# A nanobody against a Paenibacillus MarR-family regulator

The target is a MarR-family DNA-binding transcriptional regulator from Paenibacillus.

Target sequence: MQGDRGEGHPLGRLILELRRLERNPRHYGGIGPLTPTEIHTIDAIGREEGILMSELAARLGITKGAASQMIGRLEAKALVRRTPHPGDSRSVIVSLEEQGKVAHKAHEELHRSFYNHLRSELGAEGIRTFEEGVEKFIAFLRK

Starting nanobody, numbered sequentially along the chain: QVQLVESGGGLVQPGRSLRLSCAASGYTLSRAFVAWYRQAPGKQRELVASIGRDNKAYYADSVKGRFTISRDNGKNTVYLQMNSLKPEDTAVYYCNVITRNYWGQGTQVTVSS

Structure prediction before any mutation:
């Protein structure tokens, strides 16, 4: 048996580590510092096509107002840009500036490096099982 | 280098149809925000239709129900199907990638008896 629930449980430890990263933001490709929330927002926007503010809010699981405030902060850092939607004055398209694309690419490479490391530890079958477990957990949380 | 090329324009009689194409090189249109604009002689350029990454389309009131914007990812092309054409649709039609401000050279559409 692994340790007591809540004290040694891997999920509990993961939550604490994510909170630590939020307090100690990192640089991505020399761009930063950026919190996990900020870099994942950049990831959700994507390097090439942009995204509606409403769709971005939905992807992030936050209100459109909260998304707009976050984008305002990233825009102040020159990482993203807002473009008015030409057919709908209430809609805004969010896209990455060049520095935002640099950060996005660096984050993507970090993610790839993580999976390469995880593959060396668990093998291809182990990765598949791990990903299946994560997807099932996500589905459970969304109930 | 990014290039957008419009095609499919021409001279047609009122009530007929045309299909415009916007083909891209150096840029992938598959999830891009793309718009069609038109400009008649002596008039300001105006929005006709746009399509977003979710394929949701928007139309100017003057063309709703007659024009359809669509995307073919396999051909890296965005289309404007123009039905029930009217003389007031006469213009040069331009393709635009909204978030990057890329423009094509335009294709002439003339609707006349």

All structures and effects on binding described here come from computation, not experiment.

## 1. N101D

Binder N101, in CDR3, has no stable contact with the target. Under N101D, predicted affinity holds steady, and the starting design remains the current lead. The aspartate also finds no partner, which probably explains why the added charge matters so little.

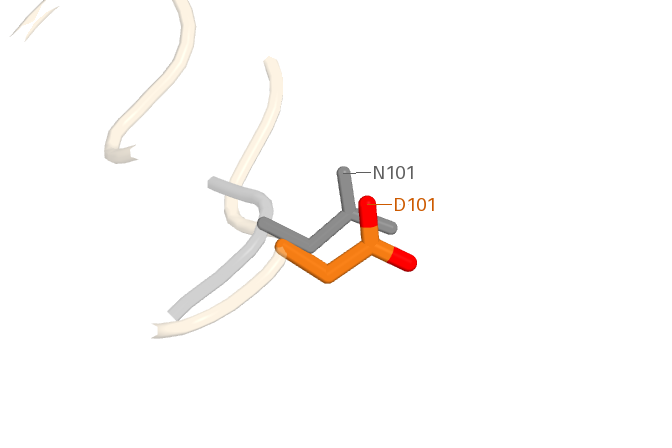
Binder swap N101D, with no target residue near enough to draw; in close-ups the old side chain is gray, the new one orange and target residues blue. The close-ups each come from a single predicted structure, whose polar contacts are dashed; the discussion ignores those that don't recur across predictions.

## 2. I98S

Binder I98, also in CDR3, rests against target P86. With I98S, modelled binding is about the same, and the swap is not kept. Serine still reaches P86, while binder F33 gains contact with target H85. A large hydrophobic side chain seems dispensable at position 98.

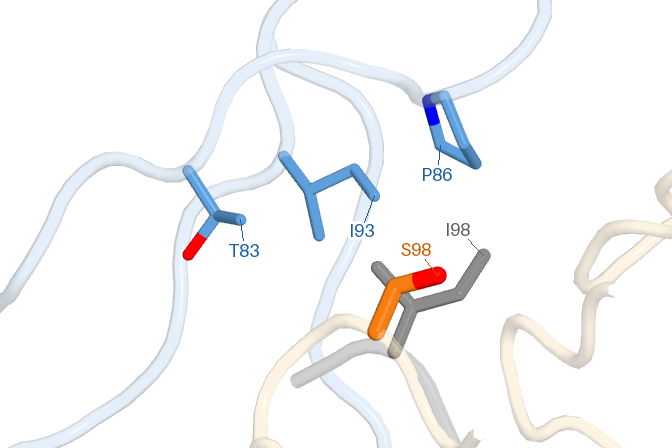
Binder swap I98S with target T83, P86 and I93.

## 3. F33H

The ring of binder F33, in CDR1, lies against target G50, I51, L52 and I93. Under the F33H variant, interaction with the target is predicted to be disfavoured, so phenylalanine stays. Histidine keeps I93 and hydrogen-bonds to the target's G50 backbone, but loses I51 and L52. Binder R53 gains a salt bridge to target E55. These polar gains apparently cannot replace broad coverage of a hydrophobic patch.

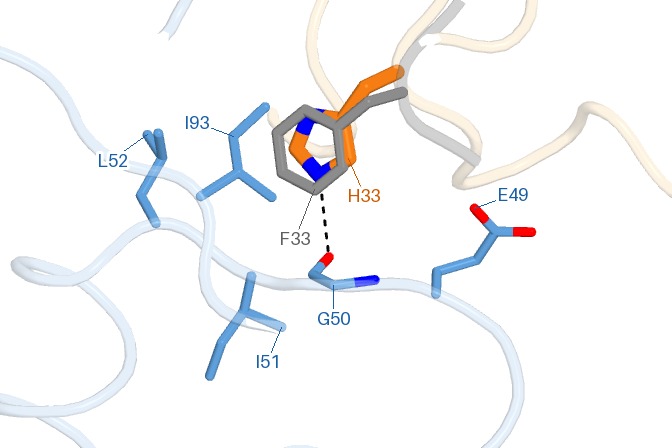
Binder swap F33H with target E49, G50, I51, L52 and I93.

## 4. R53N

Binder R53, in CDR2, leans on target E49 and I51, forms a salt bridge with E49 and hydrogen-bonds to the G50 backbone. It also lies near the target's positively charged R59. With R53N, the current lead is outperformed in the prediction, and the variant takes its place. Asparagine retains only the backbone hydrogen bond. Relief from repulsion by R59 may outweigh the lost packing and salt bridge.

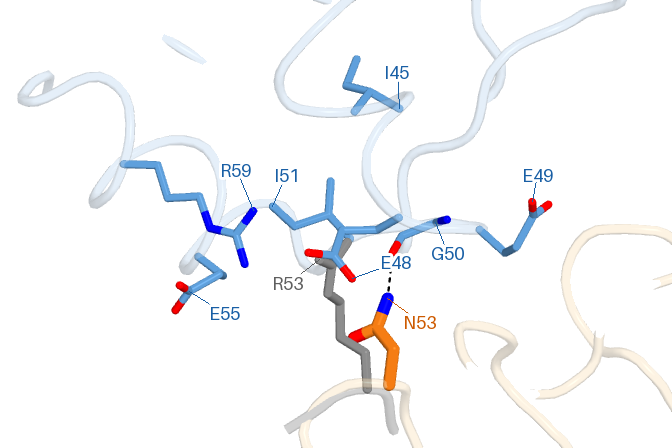
Binder swap R53N with target I45, E48, E49, G50, I51, E55 and R59.

## 5. T28S/F33L/I98K

In the binder, CDR1 residue T28 grazes target E49, F33 covers the hydrophobic patch, and I98 meets target P86. For this variant, the computed strength of binding shrinks sharply, and all three swaps are dropped. No reliable bound arrangement emerges, so new contacts cannot be read. Losing the aromatic ring is a plausible cause, but the swaps cannot be judged separately.

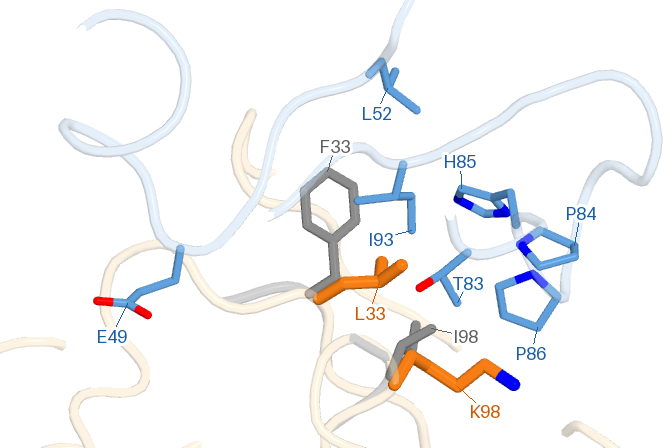
Binder swaps F33L and I98K, laid onto the earlier design's pose, with target E49, L52, T83, P84, H85, P86 and I93.

## 6. R31S

In the current lead, binder R31 of CDR1 hydrogen-bonds to the backbone of target R47 and lies against E49. Predicted binding for R31S is likely equal to that of the current lead, which is retained. Serine gives up the hydrogen bond but touches both E48 and E49. Even beside these acidic residues, a positive charge appears unnecessary at position 31.

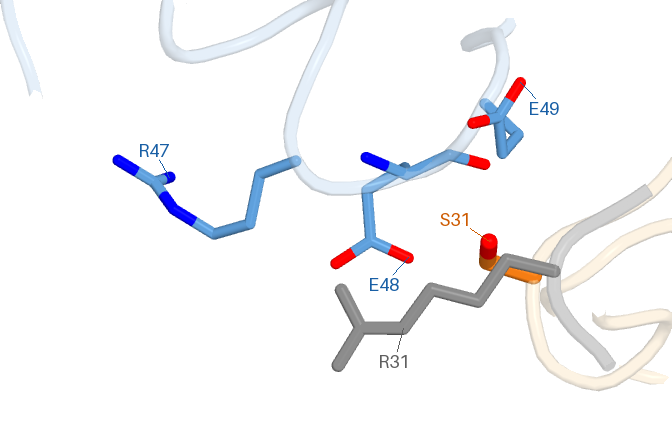
Binder swap R31S with target R47, E48 and E49.

## 7. T28R

Binder T28 makes only glancing contact with target E49. Under T28R, computed affinity hardly moves, and threonine stays. Arginine could in principle pair with the glutamate, but it settles on no target residue, suggesting that this position is peripheral.

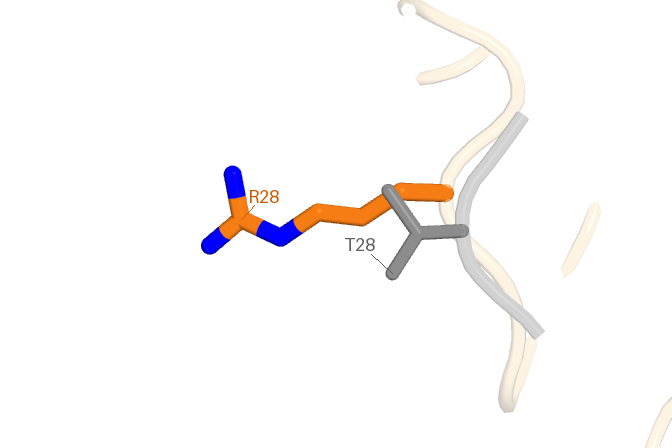
Binder swap T28R, with no target residue near enough to draw.

## 8. S50G

Binder S50, in CDR2, just brushes target H85. With S50G, modelled binding holds, and the current lead is unchanged. Glycine makes no lasting contact, and binder Y58 loses its contact with target D88. The serine side chain seems to contribute little.

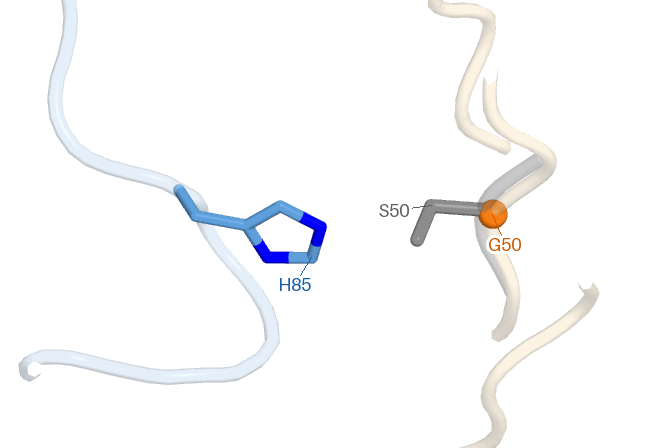
Binder swap S50G with target H85.

## 9. F33S

This swap replaces the binder ring that spans target G50, I51, L52 and I93. Under the F33S variant, interaction is predicted to be strongly disfavoured, and the swap is discarded. The model finds no dependable placement for the binder. Serine is probably too small and polar to cover the patch, and this single change points to F33 as an anchor.

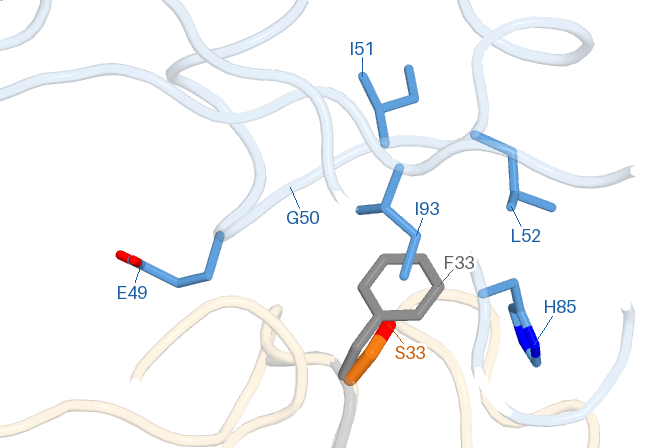
Binder swap F33S, laid onto the earlier design's pose, with target E49, G50, I51, L52, H85 and I93.

## 10. S50E

Binder S50 sits at the edge of contact with target H85. If S50E goes ahead, the current lead is expected to be much the better binder, so it stands. The variant's bound position is too uncertain for contacts to explain the result. One possibility is that a long, charged side chain is costly to bury beside the target's H85 loop.

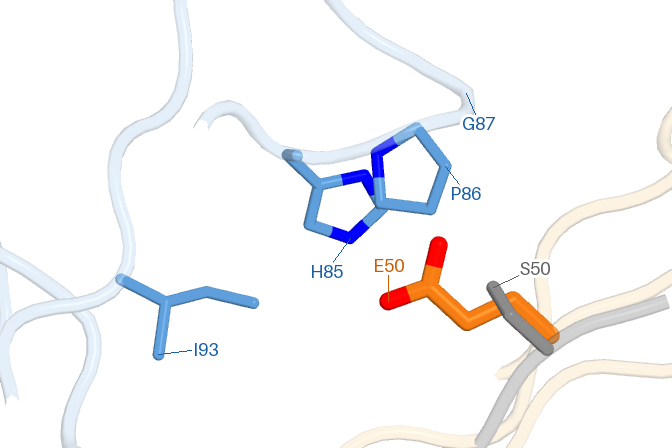
Binder swap S50E with target H85, P86, G87 and I93.

## 11. S50V

The same binder serine, with its faint contact to target H85, becomes valine. For the S50V variant, the predicted strength of binding grows, and it becomes the current lead. Valine sits firmly against H85. Binder N53 gains a hydrogen bond to target E48, and binder Y58 gains one to the G87 backbone while losing D88. Binder R31 now lies near the like charge of target R59.

A compact nonpolar group probably fills space that serine and glycine leave open, without the burden of glutamate's length and charge.

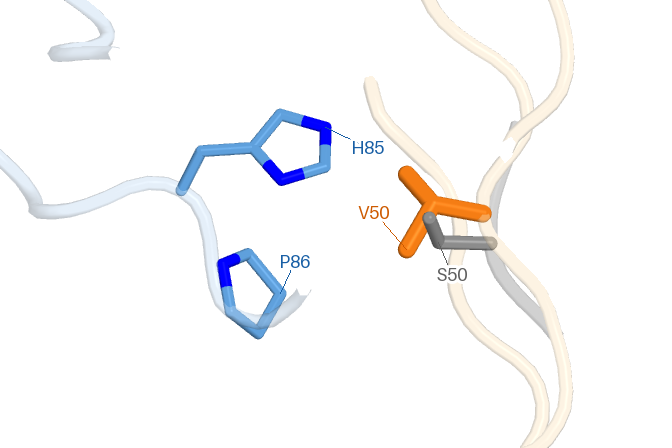
Binder swap S50V with target H85 and P86.

## 12. F33R

Binder F33 still covers target G50, I51, L52 and I93. Modelled binding for F33R is likely worse than that of the current lead, so phenylalanine is retained. The binder adopts a different pose. Arginine contacts target I51 and E55, hydrogen-bonds to the G50 backbone and forms a salt bridge with E55, but it leaves L52 and I93 and approaches R59. As with histidine, polar bonds seem a poor exchange for hydrophobic coverage.

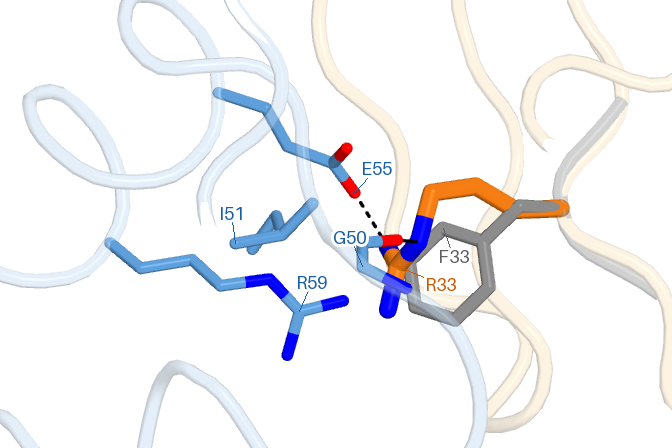
Binder swap F33R, with the old binder laid onto the new pose, beside target G50, I51, E55 and R59.

## 13. Y27F/G52D/Y58H

Binder Y27, in CDR1, hydrogen-bonds to target E49. In CDR2, G52 has no steady partner, while Y58 lies against target H85 and G87 and hydrogen-bonds to the G87 backbone. Under these swaps, predicted affinity goes up, and all three enter the current lead.

Binder F27 and A32 now rest against target E49, while binder N53 loses its bond to E48. Binder D52 hydrogen-bonds to target H85, and H58 keeps contact with H85 alone. Surrounding that histidine with packing and a hydrogen-bonding carboxylate may help, although no swap can be credited individually.

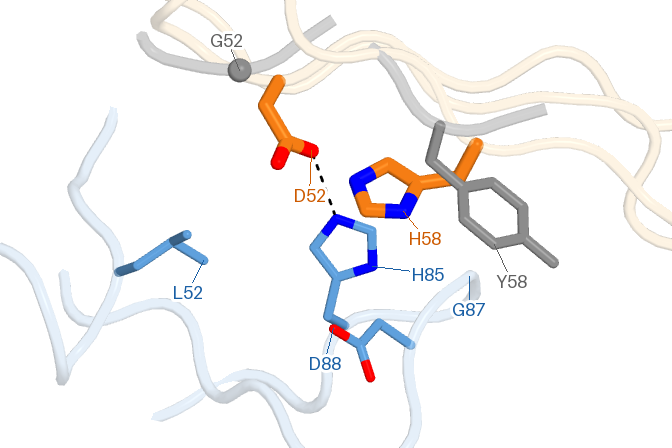
Binder swaps Y58H and G52D with target L52, H85, G87 and D88.

## 14. F27Y/A32F/T99N

Binder F27 and A32, both in CDR1, touch target E49. In CDR3, T99 hydrogen-bonds to the E49 backbone, uses its own backbone to bond to target R81, and lies against I93 and S95. With this variant, modelled binding worsens greatly, and none of the swaps is kept.

Binder Y27 has no stable contact, though F32 still meets E49. Binder N99 keeps R81 and S95 but loses E49 and I93, and binder R31 trades contact with E48 for a bond to the R47 backbone. Threonine's combination of hydroxyl and methyl may suit position 99 especially well, but the other two swaps could also be responsible.

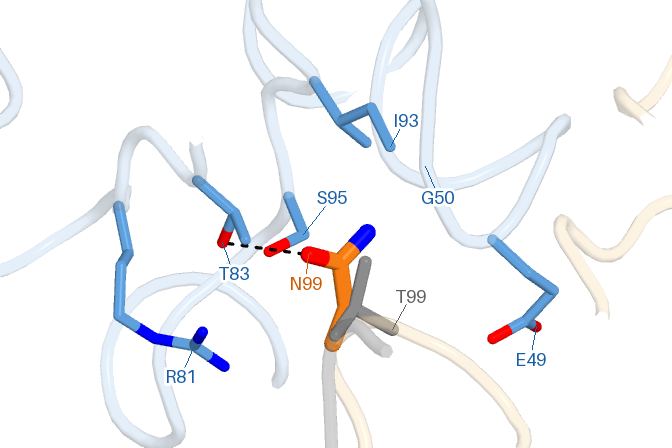
Binder swap T99N with target E49, G50, R81, T83, I93 and S95.

## 15. F27Y/V50S/D52T

Binder F27 rests on target E49, while V50 presses against target H85 and D52 hydrogen-bonds to it. Under this variant, interaction is predicted to be heavily disfavoured, and the current lead stands.

Binder Y27 touches and hydrogen-bonds to E49, but S50 and T52 only skim H85. Binder R31 and A32 also lose their contacts with target E48 and E49, respectively. A looser hold on H85 is a likely contributor, consistent with the earlier predicted gain from S50V, though the three effects are not separated.

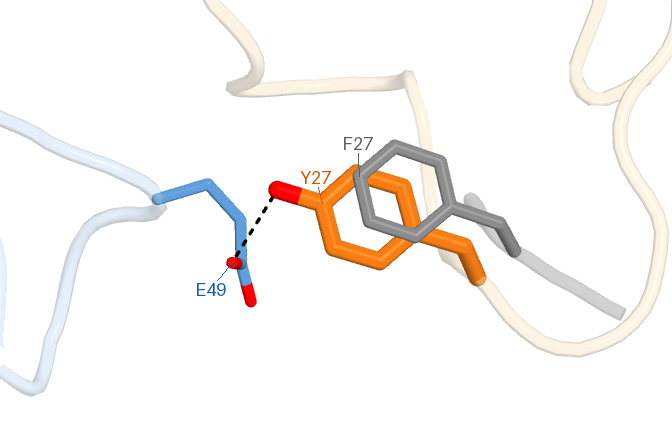
Binder swap F27Y with target E49.

## What the predictions favour

The best design is variant 13, which carries Y27F/S50V/G52D/R53N/Y58H relative to the start. It is predicted to bind far better than the starting nanobody, with a confidently modelled interface.

Final sequence: QVQLVESGGGLVQPGRSLRLSCAASGFTLSRAFVAWYRQAPGKQRELVAVIDNDNKAHYADSVKGRFTISRDNGKNTVYLQMNSLKPEDTAVYYCNVITRNYWGQGTQVTVSS

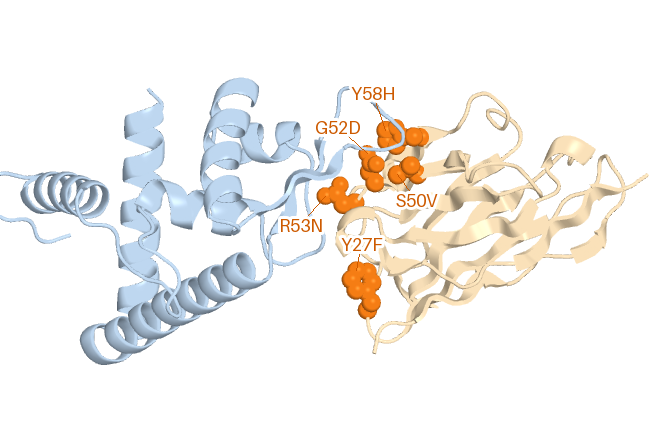
The final complex, with the target pale blue, the binder pale orange and side chains that differ from the start as orange spheres.

The predictions favour a binder that holds two target loops, E48–L52 and H85–D88, together with the neighbouring strands. Phenylalanine at binder position 33 links these regions by covering G50, I51, L52, H85 and I93. Around target H85, they favour a compact hydrophobic valine at 50 and, as a set with F27 against target E49, aspartate at 52 and histidine at 58.

At binder position 53, neutral asparagine is preferred to arginine and still bonds to the target's G50 backbone. T99, which links target E49 to R81, I93 and S95, looks worth preserving, although it is never changed alone. Binder positions 28, 31, 98 and 101 tolerate the single swaps tried.

The predictions argue against small, polar or charged replacements for binder F33, glutamate at binder position 50, and loosening the contacts around target H85. They also suggest caution with long, positively charged side chains near target R59, even when these offer a salt bridge.